The target is a YwqI/YxiC family protein from Niallia circulans, possibly a single domain of it, and the binder is a minibinder of 90 residues.

Target sequence: MGEIKFDYSGIESVLKKMDTNITAFQANLPENNAKNNKLDLLTELEEVNASFVKIINEYKTLLLKNASTVRSSVTLMRETDEALRDAISSEVLR

Starting binder sequence: DSDDDDDNDDAIAELMRQMEKQYESMEDFQDNIDRFEDLAHRSSSGDDDDDDDEKALKKFRKLEKKMMKRYKKAEKAEELNEVLLEKLSH

Folding the sequences together gives this model.
């Protein structure tokens, strides 16, 4: 009875760890100091920093979506697993 | 239909494997964030050397590429997770 499925706790533990790590993803970047004689280089550094922040934010959004998709799958698996156990119990009692 | 003996336990094991890989990738992403912060801090600190600026830009771009790789892995993981969800949905 209680032995069929409850491996879901491992997945749920990882999901909680993901939520925690997603919150921790941020960068504390200093402002770029302008060097008048290196304007092209400063522009490239600013572009890289902007790209870095964008990648972090997009990764966070994608991981939240990933976690949501996994949670939906876990919910359906649990519902199916419970329905199967109920069906088996009914056939045995009959 | 030789290989259709999978049940919920097989699906759970595969999902757990994918989640563990994703978590490892998140740890690598955090490590790359830490390295990027350290590099950015040194580049703005006032220890200005022209050669260091060019080398720093190259390192920034390398770190950016590593982070994009982790993002791409997460995209592939989401695609697989959506396929699983569709199979579970009627």
């Amino acid at each position: 009875m209680g032995e069929i499925k409850f491996d879901y706790s491992g997945i749920e533990s990882v999901l909680k760890k993901m939520d925690t790590n997603i919150t921790a993803f941020q960068a504390n970047l200093p402002e770029n100091n302008a060097k008048n004689n290196k304007l092209d280089l400063l522009t490239e550094l600013e572009e890289v920093n902007a790209s870095f922040v964008k990648i972090i934010n997009e990764y966070k959004t994608l991981l939240l979506k990933n976690a949501s998709t996994v949670r939906s799958s876990v919910t359906l698996m649990r519902e199916t697993d419970e329905a199967l156990r109920d069906a088996i119990s009914s056939e045995v009692l009959r | 239909d030789s290989d259709d003996d999978d049940d919920n336990d097989d699906a759970i094991a595969e999902l757990m494997r994918q989640m563990e890989k994703q978590y490892e990738s998140m740890e690598d992403f955090q490590d790359n964030i830490d390295r990027f912060e350290d590099l950015a801090h040194r580049s703005s600190s006032g220890d200005d050397d022209d050669d260091d600026d060019e080398k720093a830009l190259k390192k920034f771009r390398k770190l950016e590429k590593k982070m994009m790789k982790r993002y791409k892995k997460a995209e592939k993981a989401e695609e697989l997770n959506e396929v699983l969800l569709e199979k579970l949905s009627h």

Every effect on binding described here, like every structure, comes from a computational prediction and not from a laboratory measurement.

The first design combines the mutations E37R and L84F. In the starting binder, E37 sits on helix 1, where it lies against the target's A27 and hydrogen-bonds to the backbone of the target's N28. L84, on helix 2, only grazes the target's S73 and M77. The pair is computed to be unfavorable, and the starting binder remains the best design so far. F84 now rests firmly on S73 and M77, but R37 touches only the target's F25. A likely reason is that the arginine gives up the hydrogen bond and finds no partner for its positive charge.

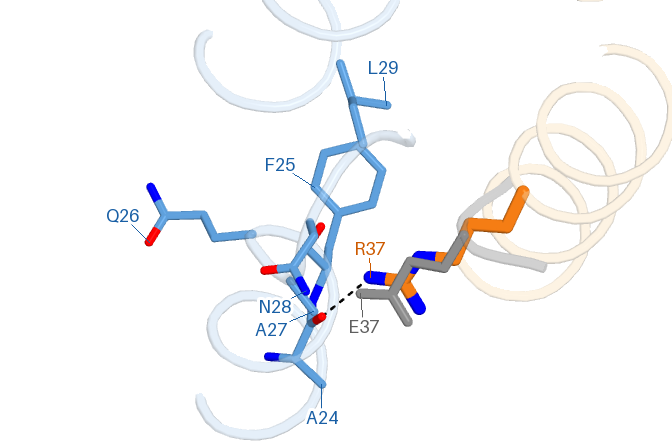
Close-up of E37R, with the old side chain in gray, the new one in orange and the target's residues, among them F25, A27 and N28, in blue. Throughout, dashed lines are the polar contacts of just the one model drawn; only those that persist from model to model count as bonds in the text.

The next design carries E64D and A74S, both on helix 2. E64 hydrogen-bonds to the target's S51 and leans on its I55, while A74 nestles against the target's Y59 and L62. Together these mutations are computed to be strongly unfavorable, and neither is kept. D64 holds on to S51 but loses I55, and S74 keeps both of its neighbors. The shorter acid probably no longer reaches I55, although so small a local change hardly accounts for so large an effect.

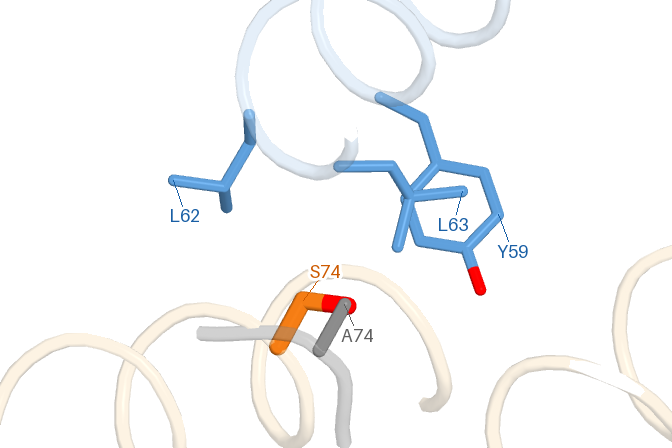
Close-up of A74S, with the target's Y59, L62 and L63.

M67I and M68R change two neighbors on helix 2. M67 fits among the target's F52, I55 and I56, and M68 also lies against I55. This design is computed to be unfavorable, so both methionines stay. I67 contacts I55 and Y59 but leaves F52 and I56, while R68 still lies on I55. One plausible reason is that R68 sets a positive charge against a nonpolar residue.

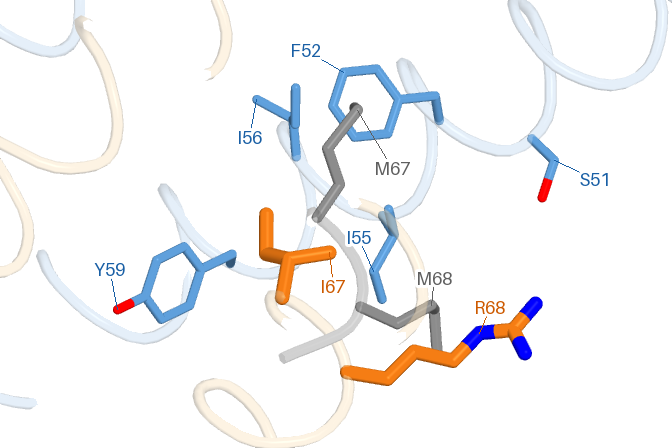
Close-up of M67I and M68R, the old binder laid onto the new pose, with the target's F52, I55, I56 and Y59.

M26F on helix 1 is paired with L57I on helix 2. M26 reaches the target's M18, N21, F25, Y59 and L63; L57 sits against the target's L41 and E44. The computed effect is unfavorable, and the best design so far is still the starting binder. F26 touches N21, I22 and L63 but loses M18, F25 and Y59, whereas I57 keeps its contacts and adds L45. The rigid aromatic ring may suit this crowded site less well than methionine's flexible chain.

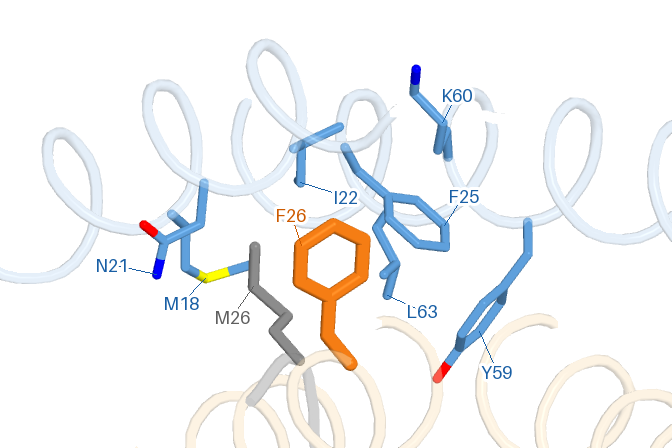
Close-up of M26F, with the target's M18, N21, F25, Y59 and L63.

Two side chains are then cut back to alanine, Q22A on helix 1 and E75A on helix 2. Q22 contacts the target's L63, and E75 contacts the target's L62. Against the best design so far, this one is computed to be unfavorable and is set aside. The binder shifts on the target: A22 now meets Y59 instead of L63, A75 stays on L62, and I12 of the binder loses the target's Y8 and M77. Alanine at 22 is perhaps too short to hold L63.

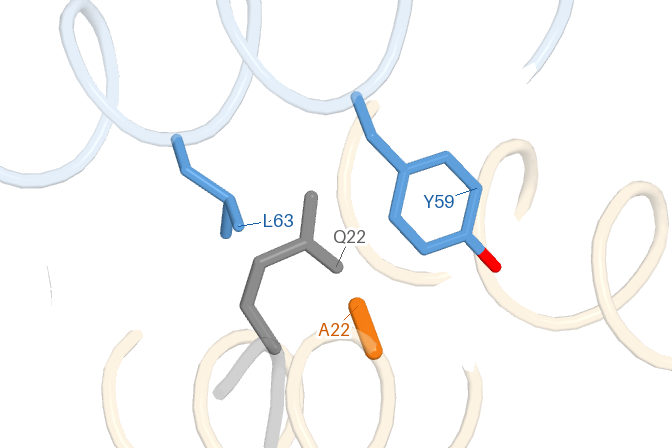
Close-up of Q22A, the old binder laid onto the new pose, with the target's Y59 and L63.

I33A and L84K come next. I33, on helix 1, is surrounded by the target's F25, A27, F52 and I56, while L84 on helix 2 makes only slight contact with S73 and M77. This design is computed to be strongly unfavorable, and I33 and L84 are retained. A33 has just a faint contact with F25, and K84 has no lasting contact with the target. The loss of nonpolar bulk at 33 is the likelier cause, since L84 contributes little to begin with, but the two mutations are not separated.

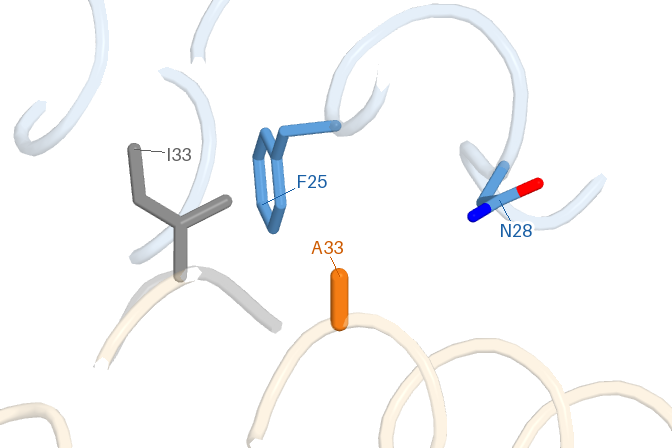
Close-up of I33A, the old binder laid onto the new pose, with the target's F25 and N28.

Position 22 changes again in Q22V, this time with E82M on helix 2. Q22 lies against the target's L63, and E82 forms a salt bridge with the target's K65. The combination is computed to be unfavorable and does not replace the best design so far. V22 makes only light contact with M18, L63 and N66, and M82 moves to T69. The probable reason is the missing charge pair with K65, since methionine cannot replace it.

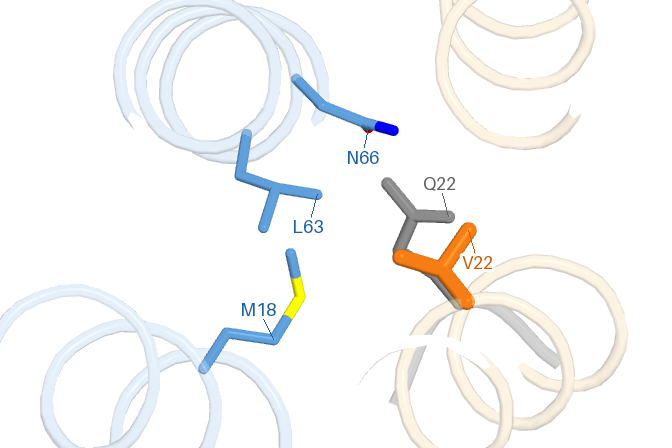
Close-up of Q22V, with the target's M18, L63 and N66.

N8K and I12F both fall near the start of helix 1. N8 lightly touches the target's M77, T80 and D81, and I12 sits on the target's Y8 and M77. This design is computed to be favorable and becomes the best design so far, so both mutations are carried forward. F12 now lies among F6, Y8, I11, S73, V74 and M77, while K8 has only a weak contact with M77. Nearby, the binder's D9 gains a salt bridge with the target's K5. The larger aromatic ring probably covers more of this largely nonpolar patch, though the share due to N8K is unknown.

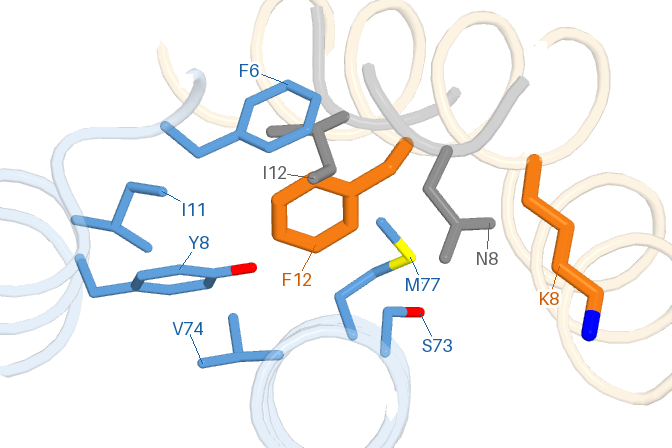
Close-up of I12F and N8K, the old binder laid onto the new pose, with the target's F6, Y8, I11, S73, V74 and M77.

On that background, D53I and L88H alter the two ends of helix 2. D53 contacts the target's L41, and L88 rests on the target's S73 and M77. The result is computed to be strongly unfavorable, and neither mutation is kept. I53 brushes K38, L41 and L42 without settling on any of them, H88 keeps only M77, and the salt bridge between the binder's D9 and the target's K5 disappears. The swap of leucine for a more polar histidine may weaken the nonpolar contact at this end.

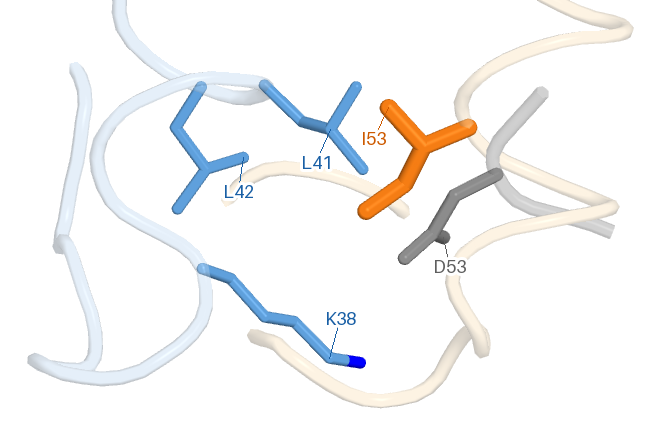
Close-up of D53I, with the target's K38, L41 and L42.

F29N on helix 1 is tried with E78Q on helix 2. F29 fills a space between the target's F25, I55, I56 and Y59. E78 lies along the target's L62, K65 and N66 and hydrogen-bonds to N66 and T69. Compared with the best design so far, this one is computed to be strongly unfavorable and is dropped. N29 keeps F25 and Y59, with a hydrogen bond to the latter, but loses both isoleucines; Q78 preserves its contacts. The small polar side chain at 29 is therefore the likelier problem, in a mostly nonpolar setting.

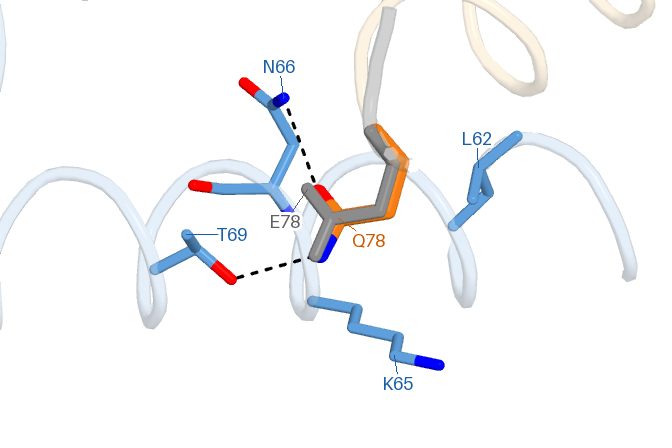
Close-up of E78Q, with the target's L62, K65, N66 and T69.

H41Y, toward the end of helix 1, is combined with D53K, near the start of helix 2. H41 contacts the target's P30, and D53 contacts the target's L41. The pair is computed to be favorable; both mutations join N8K and I12F in the new best design so far. Y41 reaches N28 as well as P30, and K53 lies along N37, L41 and L45. Nearby, the binder's D50 exchanges its salt bridge with the target's K38 for a hydrogen bond to N37. The added contacts probably come from two longer side chains, but the design does not show which one matters more.

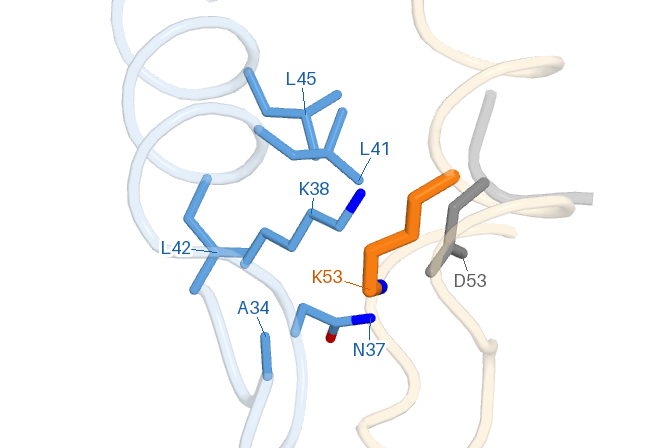
Close-up of D53K, with the target's N37, K38, L41, L42 and L45.

M16A and Q30E are both on helix 1. M16 rests on the target's I11, and Q30 on the target's F25. The computed effect is unfavorable, leaving the best design so far unchanged. A16 hardly meets I11, E30 stays on F25, and the binder's Y41 loses both N28 and P30. Alanine is probably too small to hold I11, although the charge introduced at 30 may also contribute.

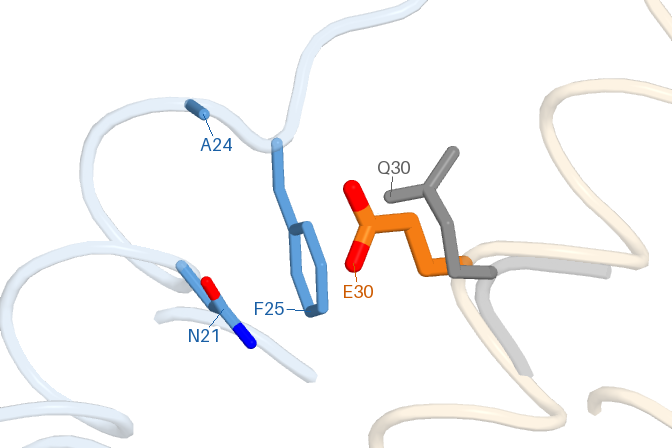
Close-up of Q30E, with the target's N21, A24 and F25.

In the next design, M19L and S44A also sit on helix 1. M19 contacts the target's I11, V14 and L15, and S44 contacts the target's P30. The change is computed to be neither favorable nor unfavorable, and the best design so far is kept. L19 stays on V14 and L15 but leaves I11, while A44 still touches P30. Both sites probably accept the change because leucine is also nonpolar and alanine is nearly the size of serine.

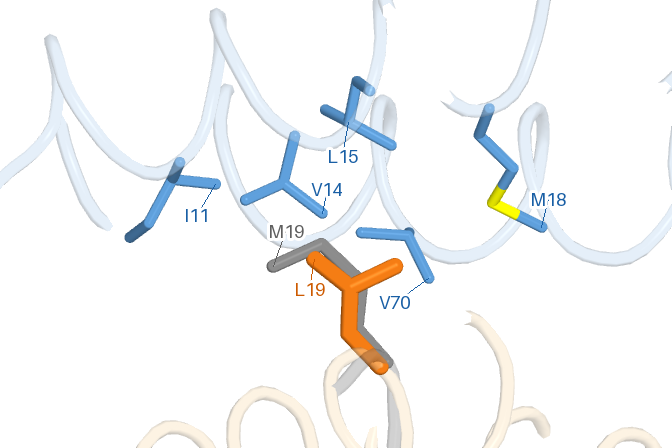
Close-up of M19L, with the target's I11, V14, L15, M18 and V70.

M19L returns, now with L85H on helix 2. M19 touches I11, V14 and L15 as before, and L85 lies against the target's T69, S72 and S73. This time the design is computed to be unfavorable and is not adopted. L19 gains M18 and V70, while H85 loses T69 and picks up L76. Since M19L was neutral in its earlier pairing, the more polar histidine is the likelier cause, though it was never tried alone.

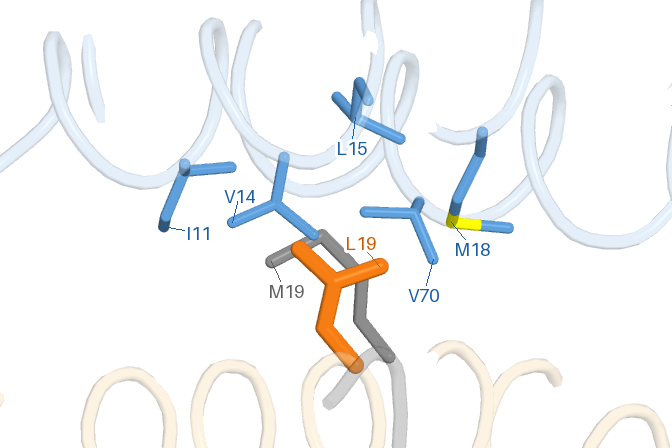
Close-up of M19L in the design that also carries L85H, with the target's I11, V14, L15, M18 and V70.

F29M and E37V revisit two positions on helix 1. F29 sits among the target's F25, I55, I56 and Y59; E37 hydrogen-bonds to the backbone of N28 and also lies against N28 and F52. The outcome is computed to be neutral, so nothing is carried forward. M29 keeps F25 and Y59, and V37 stays on F52 without the hydrogen bond. Both new side chains are nonpolar, which probably suits their aromatic neighbors.

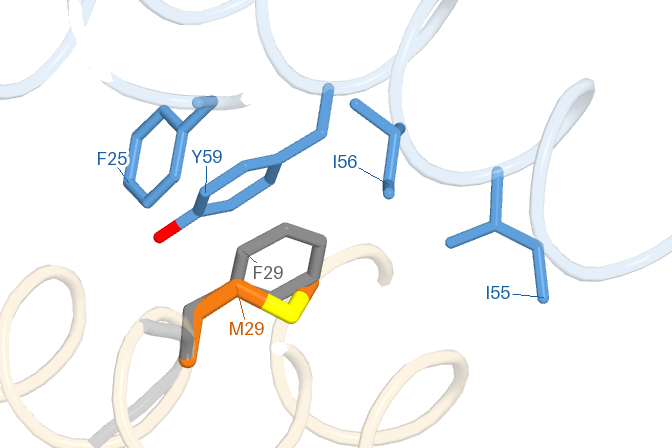
Close-up of F29M, with the target's F25, I55, I56 and Y59.

E37I is next, together with S44A. E37 has the same contacts with N28 and F52, and S44 again meets P30. Here too the effect is computed to be neutral, and the best design so far stands. I37 remains on F52 but loses N28, and A44 keeps P30. Contact between isoleucine and F52 may make up for the lost hydrogen bond.

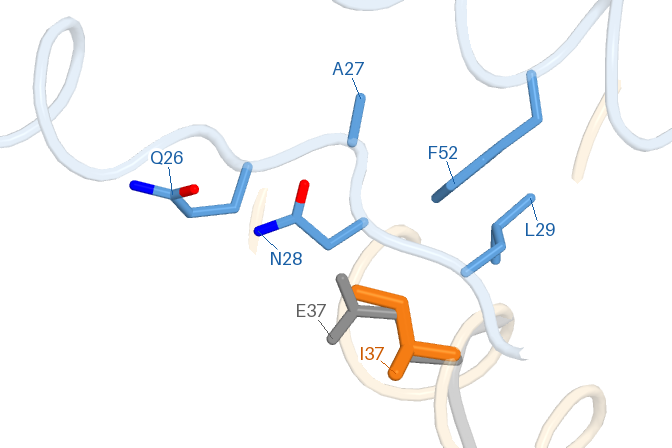
Close-up of E37I, with the target's A27, N28, L29 and F52.

Q30W on helix 1 is joined by R61V on helix 2. Q30 rests on the target's F25, while R61 forms a salt bridge with the target's E44 and lies against V48. The two are computed to be strongly unfavorable, and both original residues stay. W30 gains contacts, with a hydrogen bond to N21 and packing against A24 and F25, but V61 has no stable contact with the target. The loss of the charge pair with E44 is a likely reason, though the bulky tryptophan cannot be ruled out.

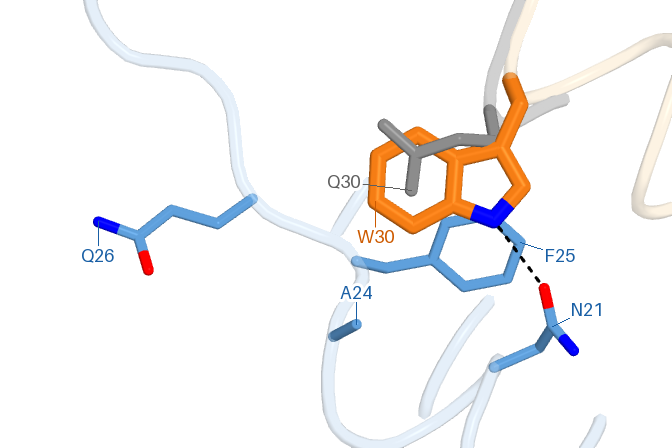
Close-up of Q30W, with the target's N21, A24, F25 and Q26.

L57Y and N81I both lie on helix 2. L57 contacts the target's E44, L45 and V48, and N81 makes slight contact with N66, T69 and V70. This design is computed to be unfavorable, and the best design so far holds its place. Y57 keeps all three of its neighbors, and I81 loses only the light touch on T69. The contacts at these two sites do not explain the result.

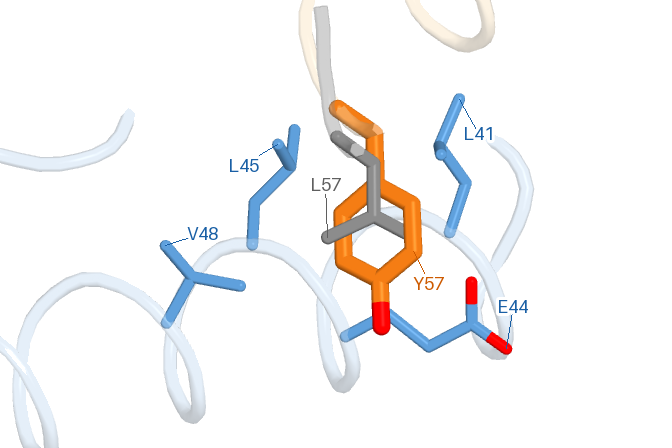
Close-up of L57Y, with the target's L41, E44, L45 and V48.

The overall best is thus the design that carries N8K, I12F, H41Y and D53K. It is computed to be strongly favorable relative to the starting binder, and its interface is predicted with confidence.

Final binder sequence: DSDDDDDKDDAFAELMRQMEKQYESMEDFQDNIDRFEDLAYRSSSGDDDDDDKEKALKKFRKLEKKMMKRYKKAEKAEELNEVLLEKLSH

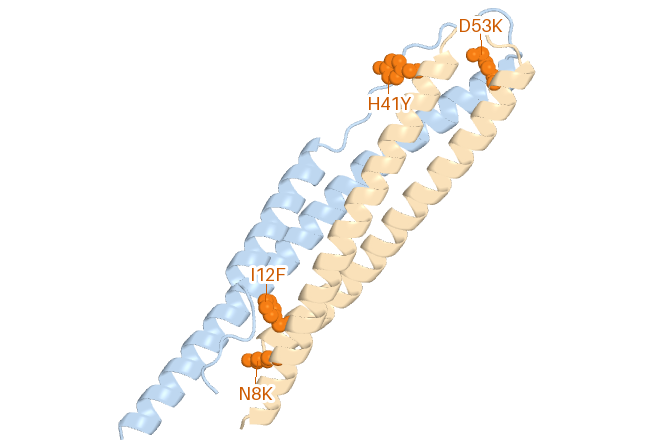
The whole final complex, with the target in pale blue, the binder in pale orange and the side chains that differ from the start as orange spheres.

Taken together, the predictions favor a binder that presents a nonpolar face along both helices, with charged and polar residues placed where the target offers them partners. Near the start of helix 1, they favor a large aromatic at position 12, against the target's F6, Y8, I11, V74 and M77, though this gain arrived together with N8K. Farther along, M26, F29 and I33 meet the target's F25, F52, I56 and Y59. Position 29 appears to accept methionine but probably not asparagine, and 33 seems to need more bulk than alanine. On helix 2, M67, M68, Y71 and A74 line the target's I55, Y59 and L62, and the designs that altered M67, M68 or A74 all fared worse.

Where the helices turn, tyrosine at 41 and lysine at 53 are favored as a pair, against P30 and the stretch from N37 to L45. Position 37 tolerates valine or isoleucine beside F52, while arginine there came with a loss. Among the charged residues, R61 facing E44 and E82 facing K65 look worth keeping, since the designs without them did worse, although each had a second mutation.

What the predictions advise against is shortening side chains that fill nonpolar spaces, placing polar or unpaired charged groups there, and giving up salt bridges. Both replacements at 22 and both at 57 were also unfavorable, each time in company, so the original glutamine and leucine remain the safer choices. Extra contacts alone are no guarantee: tryptophan at 30 gained several in a design that was strongly unfavorable.